# Fitting a nanobody to a PepSY domain

How does a binder grip a surface where charged groups, greasy side chains and exposed backbone lie side by side? That is the problem posed by this site, which spans a helix and neighbouring strands of a PepSY domain-containing protein from Cyanophyceae. All structures and binding effects here are computed by a model, not measured.

Target sequence: MSNPSSPTSATSAPEVGTPVDRLSDFVGARAGQAENAIQERGYRFVKADNSSGDAVYSYWQEIDTQYCVVIRTAEGRYDSIIYNGAAGNCQP

Starting nanobody: QVQLQESGGGLVQAGGSLRLSCAASGNSEYLNIIGWYRQAPGKEREFVAAISYDGYTSYADSVKGRFTISRDNAKNTVYLQMNSLKPEDTAVYYCASGLGEYWGQGTQVTVSS

Modelled complex:
Amino acid sequence: MSNPSSPTSATSAPEVGTPVDRLSDFVGARAGQAENAIQERGYRFVKADNSSGDAVYSYWQEIDTQYCVVIRTAEGRYDSIIYNGAAGNCQP
Amino acid sequence: QVQLQESGGGLVQAGGSLRLSCAASGNSEYLNIIGWYRQAPGKEREFVAAISYDGYTSYADSVKGRFTISRDNAKNTVYLQMNSLKPEDTAVYYCASGLGEYWGQGTQVTVSS
Repeated sequence: MSNPSSPTSATSAPEVGTPVDRLSDFVGARAGQAENAIQERGYRFVKADNSSGDAVYSYWQEIDTQYCVVIRTAEGRYDSIIYNGAAGNCQP
Repeated sequence: QVQLQESGGGLVQAGGSLRLSCAASGNSEYLNIIGWYRQAPGKEREFVAAISYDGYTSYADSVKGRFTISRDNAKNTVYLQMNSLKPEDTAVYYCASGLGEYWGQGTQVTVSS
């Protein structure tokens, strides 16, 4: 039947790599200045991951869907904000 | 503006412990996620650990179970407790905010075998 306890379809996580439209205005933003705003829009910091060079990947859970979002930060700025799949991909 | 100052580095034998501190000052709106990074000579800088203002933590796989990040929000200070140190932990350790927007000057950690 319907999914009244879920704000989105539980069977259709966005394709990995799909831009997060709700955060698209933060692409290019200074990372430290955007962190509180991202959180206020319903995203929770989960973990960060090592990458080569000066880039860091941070993983954020979209609270109302439980989808995983990954943000690439390079040279102090967000350069990519995309979906990284269902909630399980944001595990610590 | 944010200013970050690391302290607590030094020389330690393998298996030993050190505690690094990162004192942060400046605009508190920019002091949510603070992390530690390290760079060994001739290598790329790598992520070590991060902590959010709310206390969510993340660790690189190479340090899980040995390092603990914590923070004292009243003092705007973040700590890295480093236990069971190995020679491969030798590096300059940097504190950063915004996962790399602002950086401290670094503190040297040297682990002798």

Numbering is sequential along each chain and follows no antibody scheme.

## 1. Tyr56Gln

How does the Tyr56Gln design bind compared with the starting nanobody? It is predicted to bind more tightly, and becomes the current lead. In CDR2, tyrosine leans on the target's Arg44. Glutamine instead meets target Phe45 and Val46, hydrogen bonding to the latter's backbone. That probably outweighs a lost bond between binder Asp54 and target Gln39.

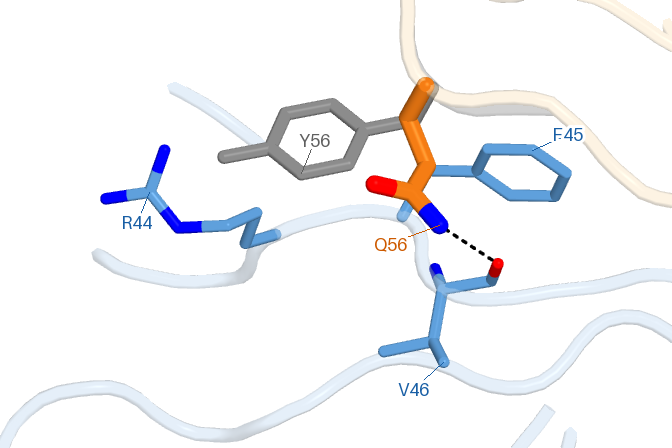
Tyr56Gln, with the old side chain gray, the new one orange, and target Arg44, Phe45 and Val46 blue. Each close-up shows one of several predicted models, with close polar atoms joined by dashes; the text counts only contacts that most of the models share.

## 2. Glu101Lys

Is Glu101Lys a favourable substitution? No, it is predicted to be strongly unfavourable. This CDR3 glutamate forms a salt bridge with target Arg30 and a hydrogen bond to the backbone of target Gly32. With lysine, the model finds no reliable arrangement, plausibly because positive charges repel.

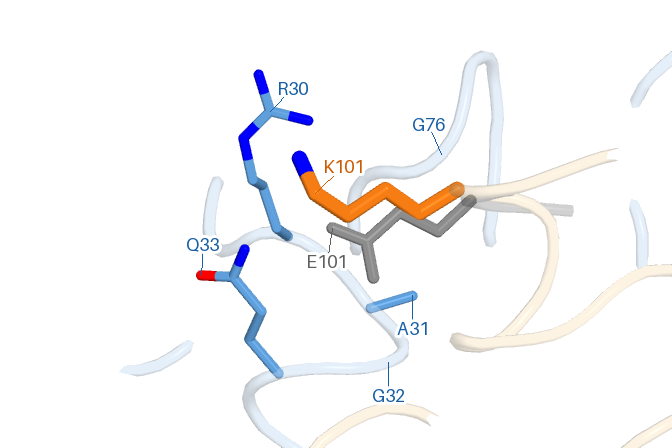
Glu101Lys laid onto the earlier pose, beside target Arg30 and Gly32.

## 3. Leu99Glu

Does binding go down with Leu99Glu? Yes, predicted binding drops sharply. The CDR3 leucine rests against the target's nonpolar Ala48 and Val56. Glutamate hydrogen bonds to target Ser58 and Tyr78 but sits close to target Glu35, so repulsion and lost hydrophobic contact probably dominate.

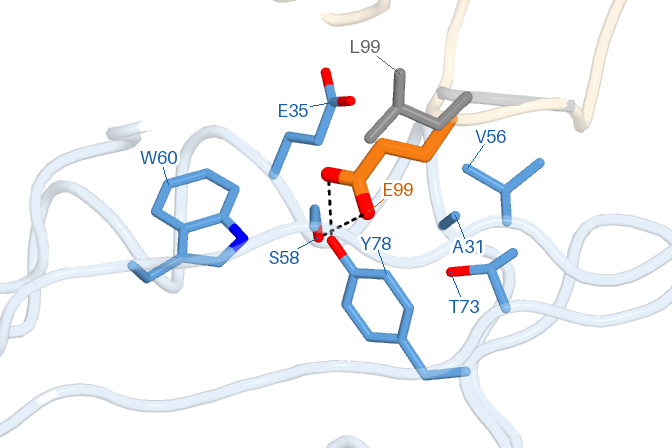
Leu99Glu with target Glu35, Val56, Ser58 and Tyr78.

## 4. Ser58Ala

Should the binder substitution Ser58Ala be avoided? Yes, computed binding falls steeply. This CDR2 serine touches target Lys47 and hydrogen bonds to the backbone of target Ala48. Alanine, lacking the hydroxyl, contacts target Phe45 instead. The binder's hydrogen bonds to target Val46 and Asn50 also disappear.

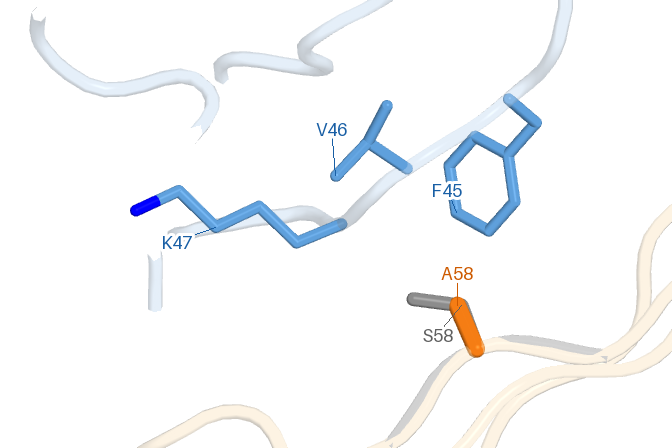
Ser58Ala, with the old binder laid onto the new pose, near target Phe45, Val46 and Lys47.

## 5. Ser58Gly

Is it true that Ser58Gly favours binding? No, it is predicted to disfavour it heavily. Glycine only grazes target Val46 and Lys47, and the same hydrogen bonds vanish. The serine hydroxyl seems to keep the binder aligned with the strand.

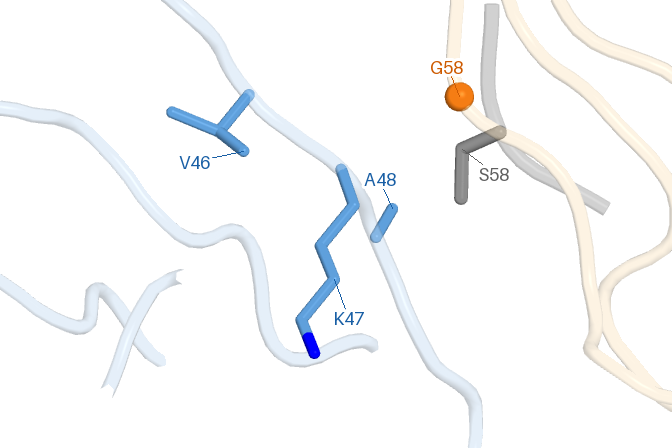
Ser58Gly with target Val46, Lys47 and Ala48.

## 6. Ile33Glu

Would Ile33Glu help the binder engage? No, it is expected to hinder engagement severely. In CDR1, isoleucine nestles against target Glu35, Phe45 and Trp60. The variant cannot be placed with confidence, perhaps because a carboxylate suits neither aromatic rings nor a neighbouring acid.

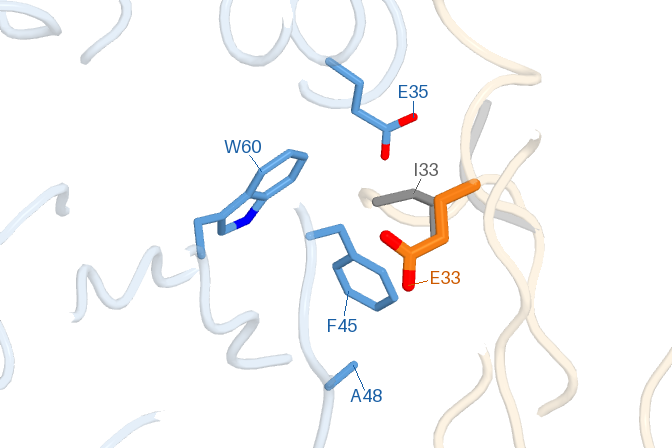
Ile33Glu laid onto the earlier pose, beside target Glu35, Phe45 and Trp60.

## 7. Ser58Lys

How does Ser58Lys compare with the current lead? Its predicted binding is far weaker, and no dependable complex emerges. A long lysine is unlikely to reproduce serine's bond to the target's Ala48 backbone, and target Lys47 may repel it.

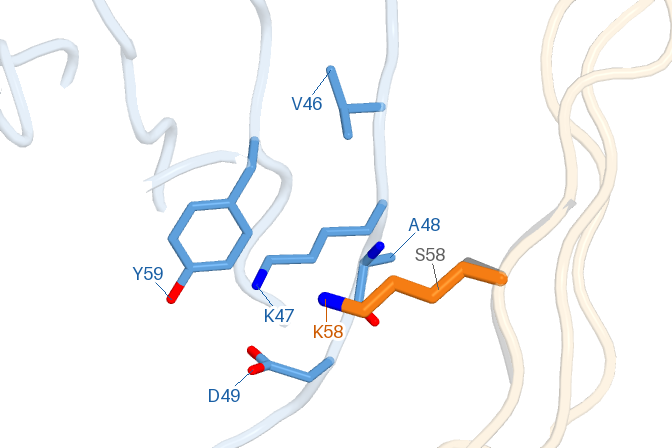
Ser58Lys laid onto the earlier pose, beside target Lys47, Ala48 and Asp49.

## 8. Gly98Arg

Is Gly98Arg good for binding? No, the prediction is very unfavourable. This CDR3 glycine lightly brushes target Ala31, Gly32, Glu35 and Thr73. Arginine leaves the binder's placement uncertain, which suggests too little room for a large side chain.

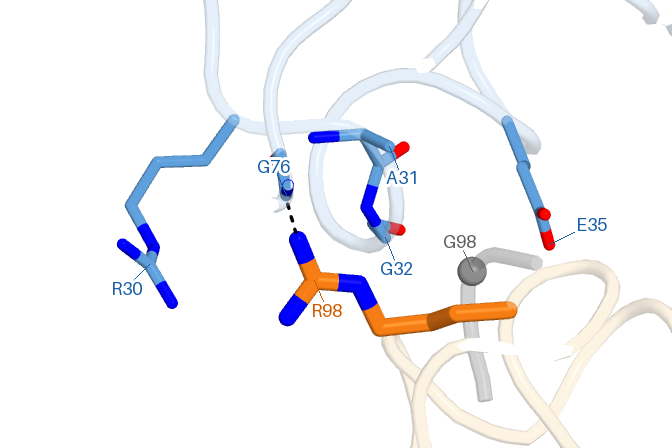
Gly98Arg with target Ala31, Gly32 and Glu35.

## 9. Gln56Lys

Does Gln56Lys reduce binding? Yes, modelled binding drops. Lysine only skims target Phe45 and Val46 and loses glutamine's hydrogen bond to the backbone. Tyrosine also lacks that bond, supporting the idea that it gives glutamine the advantage.

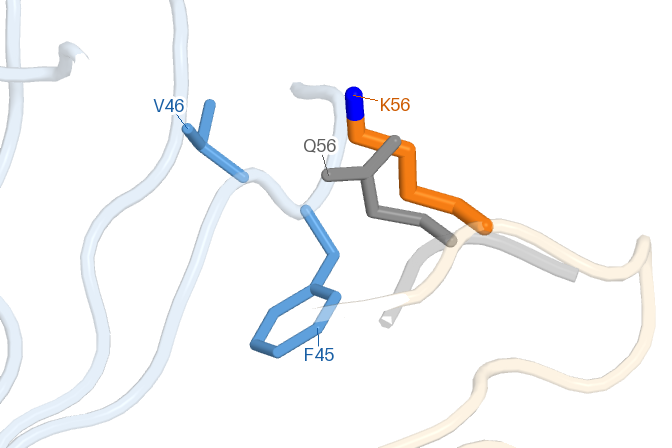
Gln56Lys with target Phe45 and Val46.

## 10. Leu99Val

Is Leu99Val one to avoid? Yes, predicted binding declines. The shorter valine keeps target Val56 and gains target Ser58, but loses target Ala48. Elsewhere, binder Ser58 shifts its hydrogen bond from target Ala48 to Val46, and binder Gln56 loses its own. Being hydrophobic is apparently not enough without reach.

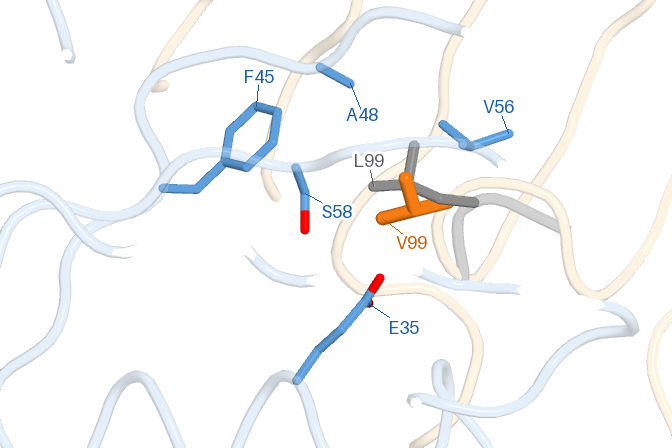
Leu99Val with target Ala48, Val56 and Ser58.

## 11. Ile33Val

True or false: Ile33Val favours binding? False, it is predicted to weaken it. Valine still touches target Glu35, Phe45 and Trp60, and its backbone still bonds to Glu35. The contacts do not explain the loss.

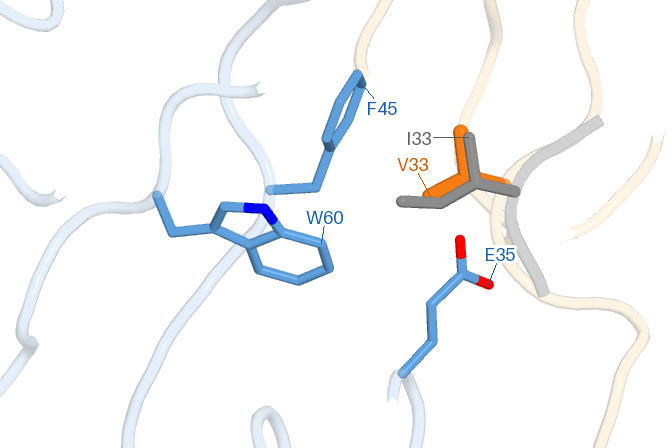
Ile33Val with target Glu35, Phe45 and Trp60.

## 12. Glu101Asp

Would you expect Glu101Asp to aid engagement? Yes, it is predicted to help, and joins Gln56 in the current lead. Aspartate keeps the salt bridge to target Arg30 and the hydrogen bond to target Gly32, while binder Tyr102 gains a hydrogen bond to target Gln33. The shorter acid may seat CDR3 more snugly against the helix.

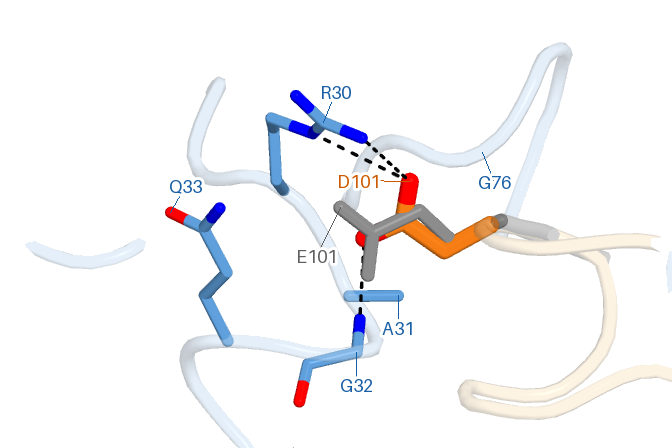
Glu101Asp with target Arg30, Gly32 and Gln33.

## 13. Tyr30Asp

How does Tyr30Asp bind relative to the current lead? More weakly, the model predicts. The CDR1 tyrosine lies against target Gln33, whereas aspartate makes only glancing contact with target Gly32 and Asn36. Losing the ring's broad surface is the likely cost.

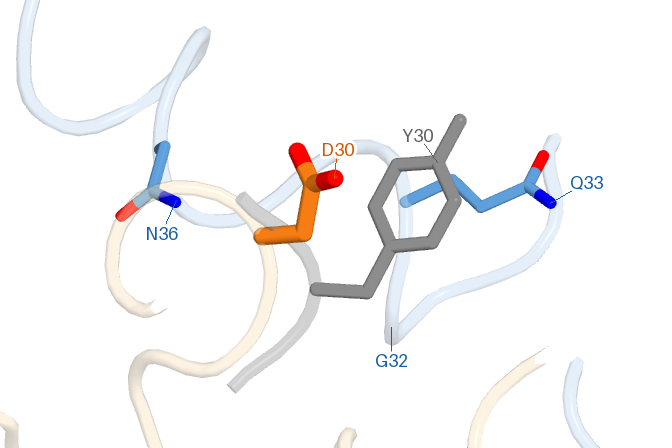
Tyr30Asp with target Gly32, Gln33 and Asn36.

## 14. Leu99Met

Is Leu99Met a favourable substitution? Yes, computed binding improves, and this design becomes the current lead. Methionine retains leucine's contacts with target Ala48 and Val56 and adds the target's Phe45, Ser58 and Thr73. Its flexible, unbranched chain appears to fit the face of the strands more fully.

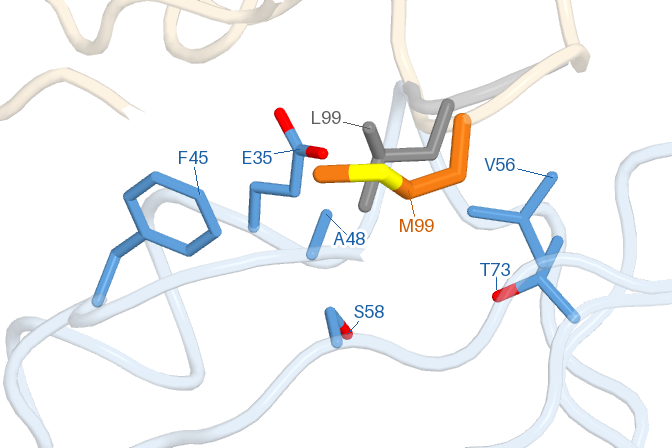
Leu99Met with target Phe45, Ala48, Val56, Ser58 and Thr73.

## 15. Glu29Arg

Does binding fall with Glu29Arg? No, it is predicted to hold steady, and the current lead stays unchanged. This CDR1 position bonds to target Asn36 through its backbone with either side chain. Arginine adds a salt bridge to target Glu40, perhaps too exposed to water to matter.

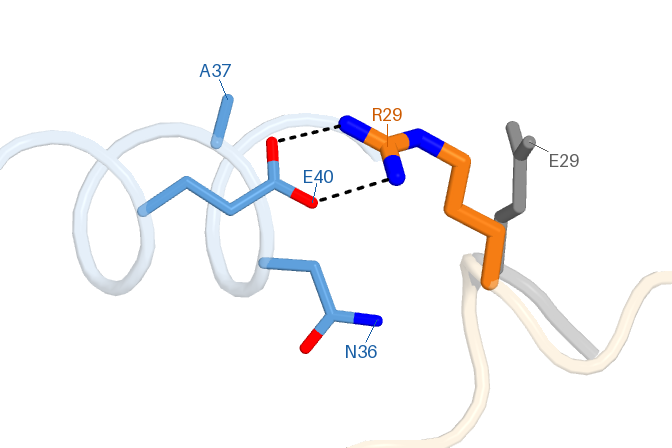
Glu29Arg with target Asn36 and Glu40.

## 16. Asp101Ala

Should Asp101Ala be avoided? Yes, predicted binding plunges. Alanine touches target Ala31 but gives up the salt bridge to target Arg30 and the hydrogen bond to target Gly32. Binder Glu29 and Tyr102 also lose hydrogen bonds, suggesting that the acid steadies the wider interface.

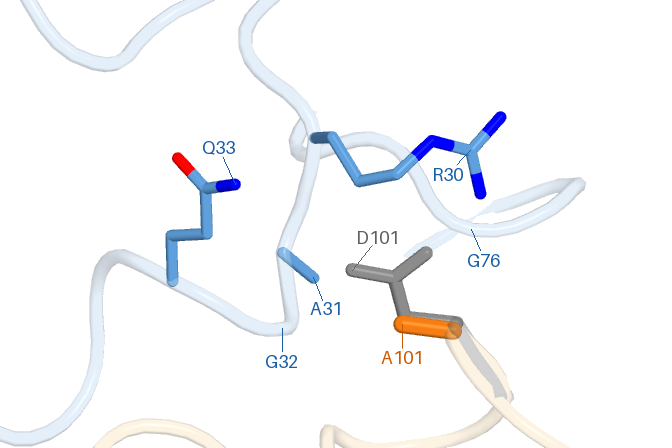
Asp101Ala with target Arg30, Ala31 and Gly32.

## 17. Tyr53Arg

Is it true that Tyr53Arg favours binding? No, modelled binding is about the same, and the substitution is not kept. The CDR2 tyrosine has no consistent partner. Arginine hydrogen bonds to target Asn36, but binder Tyr30 loses contact with target Gly32, and the effects may cancel.

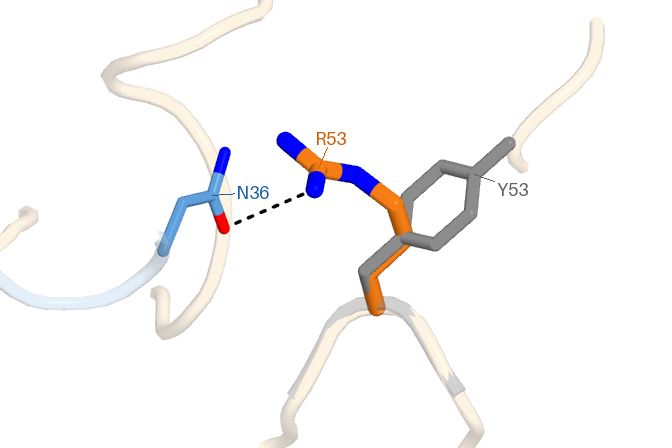
Tyr53Arg with target Asn36.

## 18. Met99Tyr

Would Met99Tyr help the binder engage? No, it is expected to hinder engagement greatly, and no convincing complex results. A rigid ring is probably too bulky for the space that methionine occupies among target Phe45, Ala48, Val56, Ser58 and Thr73.

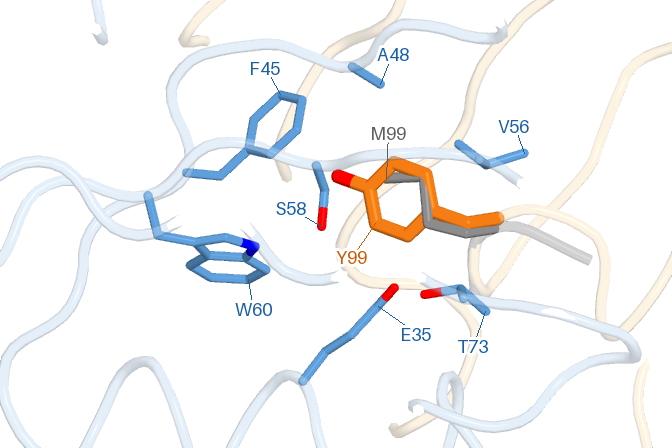
Met99Tyr with target Phe45, Ala48, Val56 and Thr73.

## What this target wants

The best design combines Tyr56Gln, Glu101Asp and Leu99Met. It is predicted to bind far better than the starting nanobody, through a confidently modelled interface.

Final sequence: QVQLQESGGGLVQAGGSLRLSCAASGNSEYLNIIGWYRQAPGKEREFVAAISYDGQTSYADSVKGRFTISRDNAKNTVYLQMNSLKPEDTAVYYCASGMGDYWGQGTQVTVSS

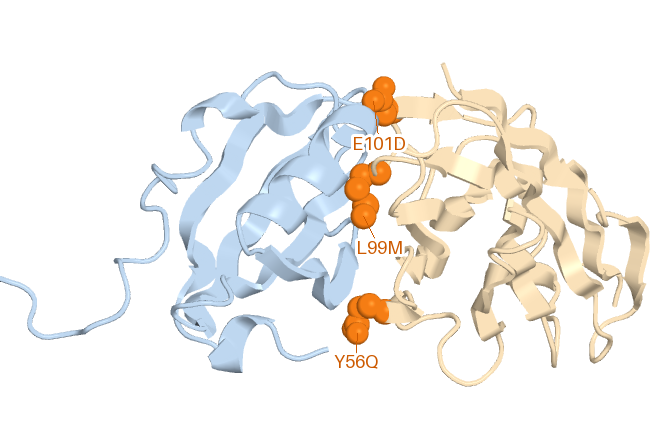
The final complex, with the target pale blue, the binder pale orange and the substituted side chains as orange spheres.

Beside the helix, the predictions favour an acid at binder position 101, preferably aspartate, paired with target Arg30. They also favour keeping the binder's tiny Gly98 and aromatic Tyr30. The nonpolar contacts work best with methionine at binder position 99 and isoleucine at 33. Along the exposed strand, binder Gln56 and Ser58 supply neutral side chains that hydrogen bond to the target's backbone.

The predictions argue against removing the acid at binder position 101, putting an acid at 30, 33 or 99, adding bulk at 98 or a tyrosine ring at 99, shortening 33 or 99 to valine, and giving up the strand hydrogen bonds at 56 and 58. Arginine at 29 or 53 adds a polar contact but no predicted gain.